# Mutations in an antibody Fv against an AbiEii/AbiGii toxin family protein

The binder covers a patch of helix and loop on its target, a nucleotidyl transferase AbiEii/AbiGii toxin family protein. The helical part mixes charged side chains with exposed hydrophobic ones, and the adjoining loop is rich in small residues. All structures and binding effects described here are computed, and none has been measured.

Target sequence: MFVNSDFSDLLRLFNANQVKYLVIGGYALIQYAEPRYTTDLDLWINADASNAQAVYRALREFGAPLADLTAADFAQEGYFYQMGVPPVRVDILMDIPGAIFAEAWPRRMEVDFDGLLAPFIARQDLIAAKRAAGRPQDLL

Starting Fv: VH: EVQLVESGGGLVQPGGSLRLSCAASGFTFSSYQIHWVRQSPGKGLEWVARIIVRIDSTRYADSVKGRFTISADTSKNTAYLQMNSLRAEDTAIYYCSRGSSEEVNTLEYWGQGTLVTVSS VL: DIQMTQSPILLSASVGDRVTITCRASQDISNNLAWYQQRTNGSPRLLIYSATKLQSGVPSRFSGSRSGTDFTLTISSLQPEDEADYYCQQGLGRSLTFGAGTKVEIK

Structure prediction before any mutation:
């Protein structure tokens, strides 16, 4: 799987800061479905206070644009954070439709992502989230 | 207060080597990026390399890739630039700089610089 | 690499004048642009980050703006201590790139 080195660096920083996160979106779909091209990295984080602090530290170390943000902004369910421009875009979501992080986390699949292990959303949780989002073409 | 102090510059012949040091203080060293930027006489600024200290992730300008190596020693709060196969066009003042916590690839603090002269 | 075209190369102005320096990026860089000041024999000093945001400790007479790929540094009322070289820098690409610089002189 071709992976931008910035995505690799970000996930290495998330792992080094012990962030609880799940890879979702296009990369997760590639893991469970027919191959498709994706350029975006979509990450679902546990939006509790301690994990929000870890996310913020990792983003600072990465050099992400955080000029108006604090760690507390990553504990706000229903919100998301975007950085970069296409074709190198990262989305960090504090919640997703049809899924609860605490329930999805124990089912995570550890996947080799450019030479490091990264936690991916489980297939059944991906299906539930796609169905709740109303995109039936993503269900197989 | 944040301080960055470069050292190790000097006169060297083409094909030679030098190692620059950047001693850092006043901040948590592993929580930031360190950059090297150079300035040639009569020319502007040229970015050289950076390191994400916590994960030892490096990136280089094409002009120095394969010849220069950036590294960091967290026990000494010091970054290094190992410069090999030096050329006349590498003659410059070399600055180390700390990346901003506010914006990607913005250079918030700069050292005083150290002069490298590559000449026969 | 993303090219930064900076103009003018040299600007001569009087104390109190409004001074404008321009940088153009060769492609869209969003707000990933910084401005630096370098006085004679000094190190660069960050003035503006994220195209428009004033760095802490920088006088409010400095401001930045963006229109598409065109970026502007403005000094609303030039002071004697503003005599310096000014550089823009893009931070989106894999390599950071700087403009060629603008020398601001007090006449």

Binder residues are marked HC (heavy chain) or LC (light chain) and numbered sequentially along each chain; unmarked residues belong to the target. Each design is compared with the baseline, the best design so far, which is initially the starting Fv.

## 1. HC E102N

HC E102N leaves predicted affinity about the same. This CDR-H3 residue loses its packing against A67 but keeps the hydrogen bond between their backbones, an interaction that needs no particular side chain. The baseline is retained.

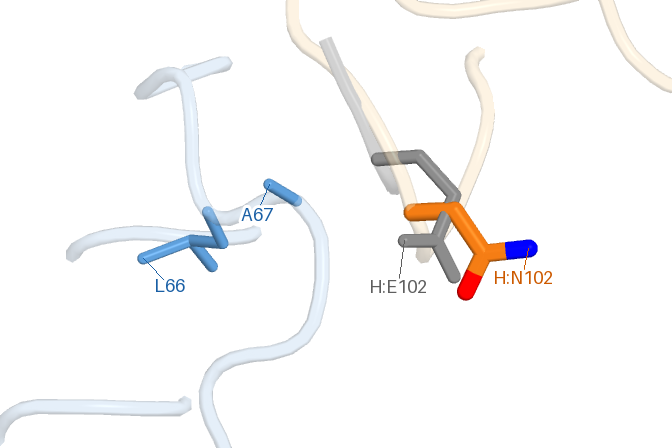
HC E102N is shown with target L66 and A67, with the old side chain in gray, the new one in orange and target residues in blue. Each close-up shows one of several predicted models, with close polar atoms joined by dashes; the text follows the consensus of the predictions, so the two can differ.

## 2. HC V104P

HC V104P is computed to be neutral and is not kept. In CDR-H3, valine lies against G63, A64 and P65, whereas proline lies against R60 and G63, apparently an even trade.

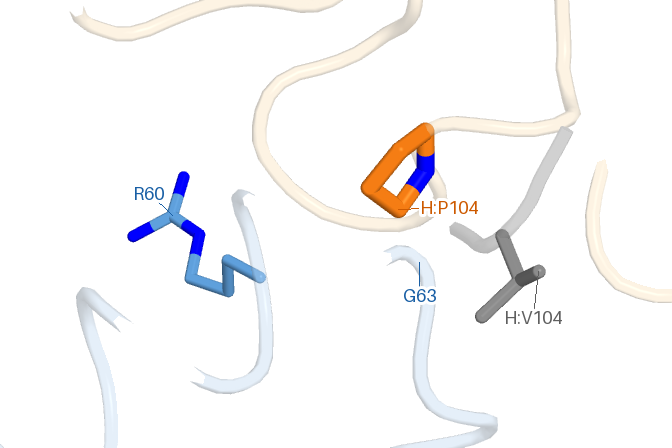
HC V104P is shown with target R60 and G63, the old binder laid onto the new pose.

## 3. HC I55L/V104I and LC Y49L

Together, HC I55L/V104I and LC Y49L have little effect on predicted affinity. In CDR-H2, HC L55 still covers D9, R12 and L13 but loses the backbone hydrogen bond to R12. HC I104 shifts to pack on F62 and forms a backbone hydrogen bond with G63. Framework position LC 49 has no steady contact either way. Hydrogen bonds form elsewhere, while HC I52 leaves L13. Gains and losses may cancel, and the baseline stands.

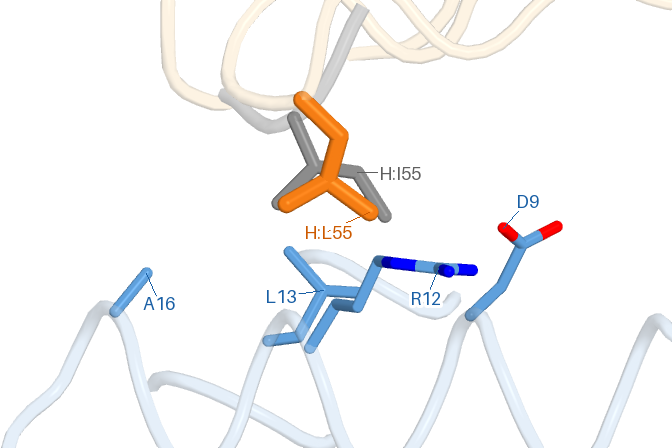
HC I55L is shown with target D9, R12, L13 and A16.

## 4. HC S57I

HC S57I is predicted to destabilize the complex severely, and no reliable pose emerges. The CDR-H2 serine hydrogen bonds to D9. Isoleucine cannot replace that hydroxyl and probably crowds the carboxylate with nonpolar bulk.

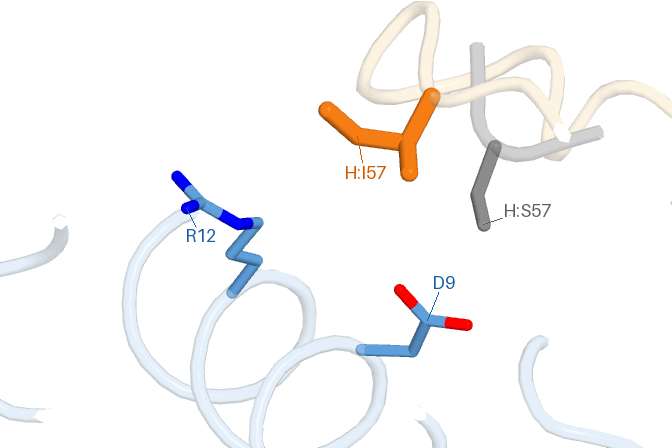
HC S57I is shown with target D9 and R12.

## 5. HC I52G

With HC I52G, predicted affinity is far lower and the binder cannot be placed with confidence. The isoleucine packs on D9 and L13. Glycine presumably leaves a cavity there and may loosen CDR-H2.

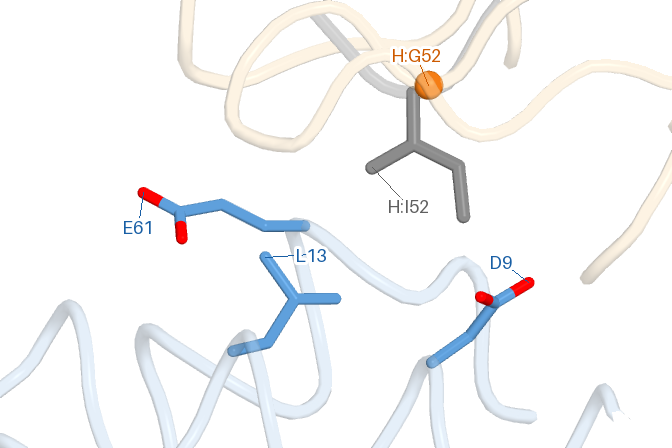
HC I52G is shown with target D9, L13 and E61.

## 6. HC S31Y/I55W/S57I

HC S31Y/I55W/S57I is computed to be highly unfavorable, with an uncertain binding mode. Aromatic rings replace a CDR-H1 serine that grazes E61 and an isoleucine resting on D9, R12 and L13. Because HC S57I alone causes a comparable decline, the aromatics cannot be judged.

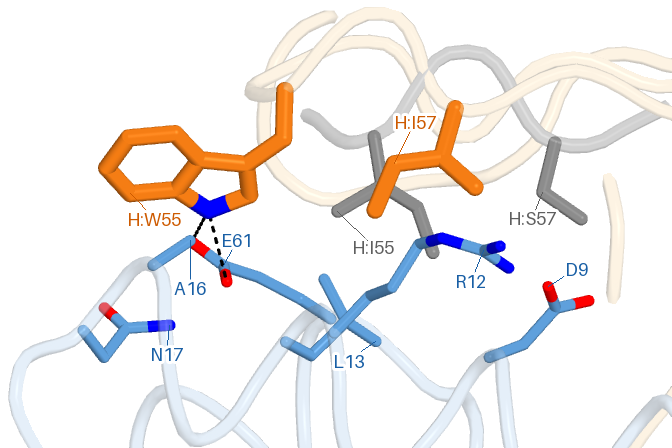
HC I55W/S57I is shown with target D9, R12, L13, A16, N17 and E61.

## 7. HC R54G

HC R54G sharply lowers predicted affinity and yields no dependable pose. This CDR-H2 arginine packs along L13, A16 and E61 and forms a salt bridge with E61. Glycine supplies neither packing nor charge, which likely explains the drop.

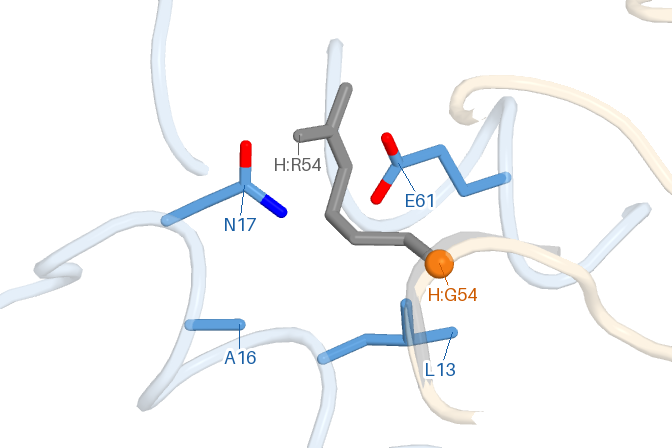
HC R54G is shown with target L13, A16, N17 and E61.

## 8. LC R94G

LC R94G is predicted to leave the complex about as stable as before. The CDR-L3 arginine only brushes S5, so little seems lost when glycine makes no lasting contact. The starting Fv remains the baseline.

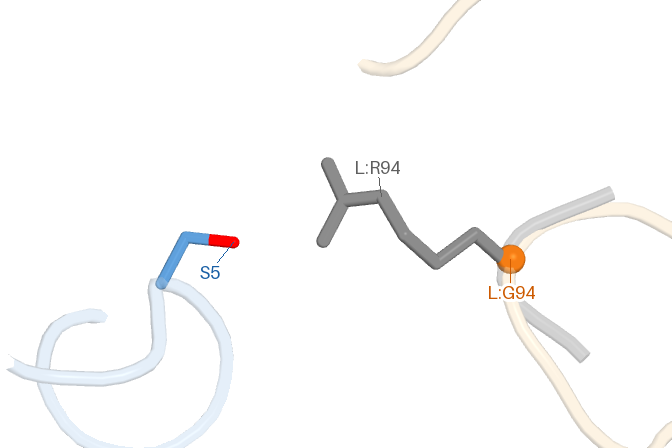
LC R94G is shown with target S5.

## 9. HC S101D

HC S101D is computed to be favorable and becomes the baseline. Serine at this CDR-H3 position packs on R60, whereas aspartate makes only glancing contact. Opposite charges may help, but no salt bridge appears, and the benefit may be indirect. HC Q33 gains a hydrogen bond to the E61 backbone, and HC E103 packs on A67 and bonds to its backbone. HC I55 loses its backbone bond to R12.

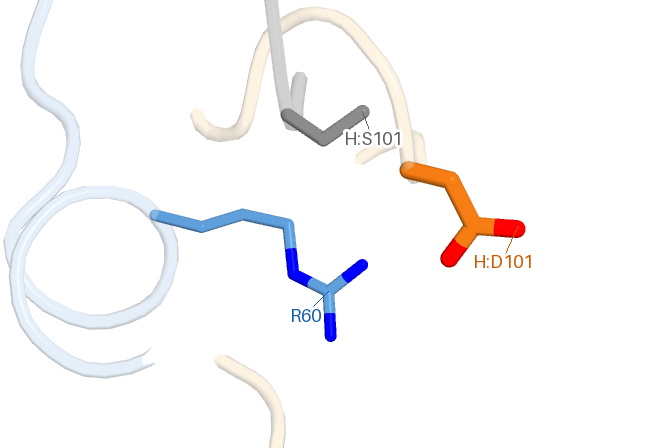
HC S101D is shown with target R60.

## 10. HC S31R/R54K/I55T

Predicted affinity is much lower for HC S31R/R54K/I55T, which lacks a credible pose. Arginine adds bulk where serine skims E61. Lysine keeps the charge at HC 54 but may not reproduce the arginine's packing and bridge to E61. Threonine offers less hydrophobic surface to D9, R12 and L13. Any of these could be responsible.

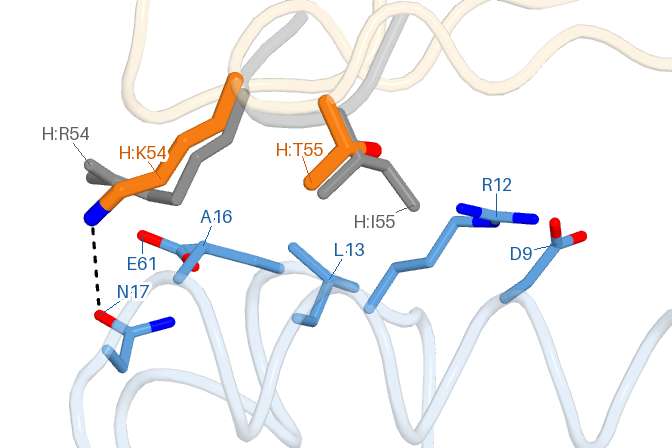
HC R54K/I55T is shown with target D9, R12, L13, A16, N17 and E61.

## 11. HC V104P

Introduced alongside HC D101, HC V104P is predicted to stabilize the complex and is carried forward. Valine already contacts R60 and G63 in this baseline, and proline does the same. The gain appears at HC E102, which now packs on A67 and forms backbone hydrogen bonds with L66 and A67. Proline restricts backbone rotation and may hold CDR-H3 in a suitable shape. Since it was neutral in design 2, its benefit appears to depend on HC D101.

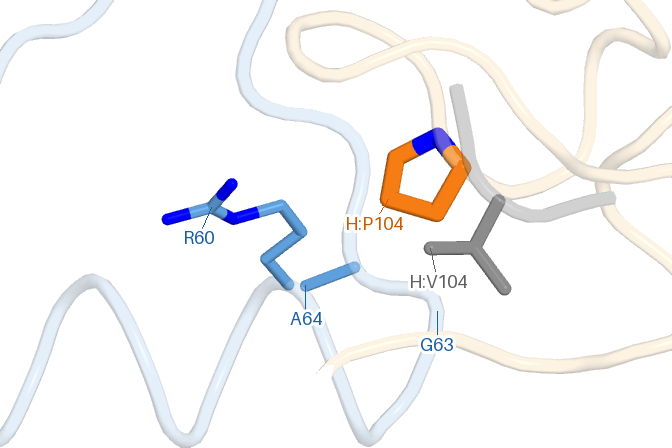
HC V104P is shown with target R60, G63 and A64.

## 12. HC E102N/N105L and LC R94Q

HC E102N/N105L with LC R94Q gives higher predicted affinity, and all three mutations enter the baseline. HC N102 preserves the contacts with L66 and A67. HC L105 packs on G63, which asparagine scarcely reached; glycine's exposed backbone leaves room for such a side chain. LC Q94 exchanges the salt bridge that arginine makes with D6 in the preceding baseline for a hydrogen bond to the F62 backbone. Elsewhere, HC R59 bonds to S5 and HC D101 gains a backbone hydrogen bond with R60. No single mutation can be credited.

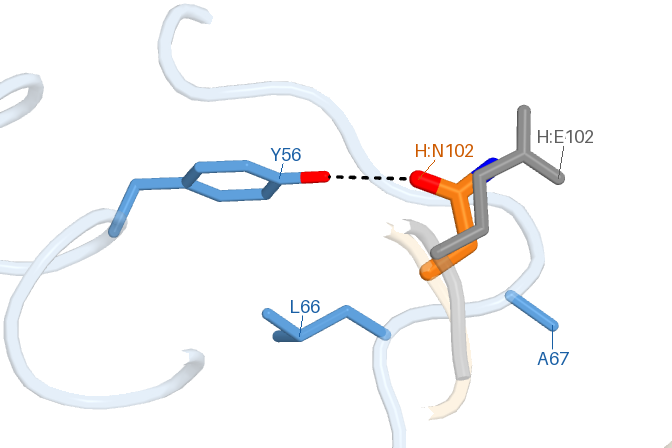
HC E102N is shown with target Y56, L66 and A67.

## 13. LC L92V

LC L92V makes no appreciable difference to predicted affinity and is not adopted. The CDR-L3 leucine packs on V85, while the shorter valine hardly reaches it, suggesting that this contact contributes little.

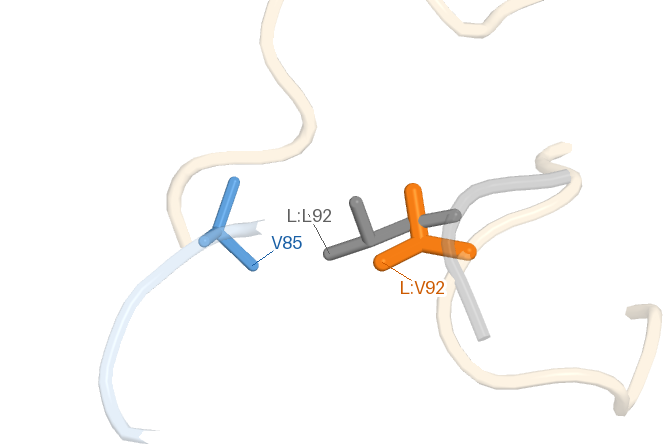
LC L92V is shown with target V85.

## 14. HC S31Q/R59F and LC Y49R

The combination of HC S31Q/R59F and LC Y49R is computed to be strongly unfavorable, and its pose is unresolved. HC R59, in CDR-H2, bonds to S5 and forms salt bridges with D6 and D9, none of which phenylalanine can do. HC S31 lightly touches R60 and E61, and LC Y49 has no stable contact. Losing the arginine is the likeliest cause, although it is not tested alone.

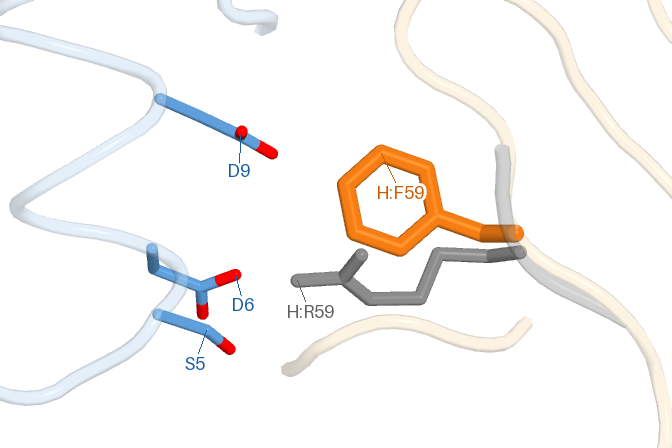
HC R59F is shown with target S5, D6 and D9, the variant laid onto the earlier design's pose.

## What the target favors

Design 12 is the best overall, carrying HC S101D/E102N/V104P/N105L and LC R94Q. Its predicted affinity is far higher than that of the starting Fv, and its interface is modelled with confidence.

Final Fv: VH: EVQLVESGGGLVQPGGSLRLSCAASGFTFSSYQIHWVRQSPGKGLEWVARIIVRIDSTRYADSVKGRFTISADTSKNTAYLQMNSLRAEDTAIYYCSRGSDNEPLTLEYWGQGTLVTVSS VL: DIQMTQSPILLSASVGDRVTITCRASQDISNNLAWYQQRTNGSPRLLIYSATKLQSGVPSRFSGSRSGTDFTLTISSLQPEDEADYYCQQGLGQSLTFGAGTKVEIK

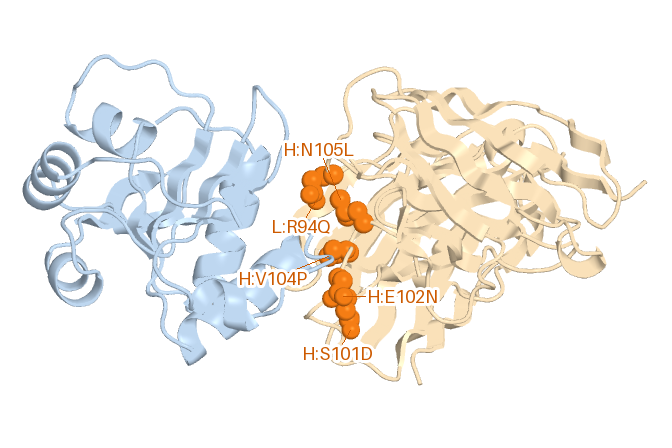
The final complex is shown with the target in pale blue, the binder in pale orange and side chains that differ from the start as orange spheres.

On the target's helices, the predictions favor keeping CDR-H2 intact: hydrophobic side chains at HC 52 and HC 55 against L13, arginine at HC 54 reaching E61, and a small hydrogen-bonding residue at HC 57 beside D9. Arginine at HC 59 probably matters too, as it complements D6 and D9.

From R60 to A67, they favor backbone hydrogen bonds and close packing. Aspartate at HC 101 with proline at HC 104 suits this stretch, as does the combination of HC N102, HC L105 and LC Q94, while HC Q33 bonds to the backbone of E61 and F62. HC 102, LC 92 and LC 94 tolerate the substitutions tried. The clearest changes to avoid are stripping the side chain from HC 52 or HC 54 and placing a bulky nonpolar residue at HC 57.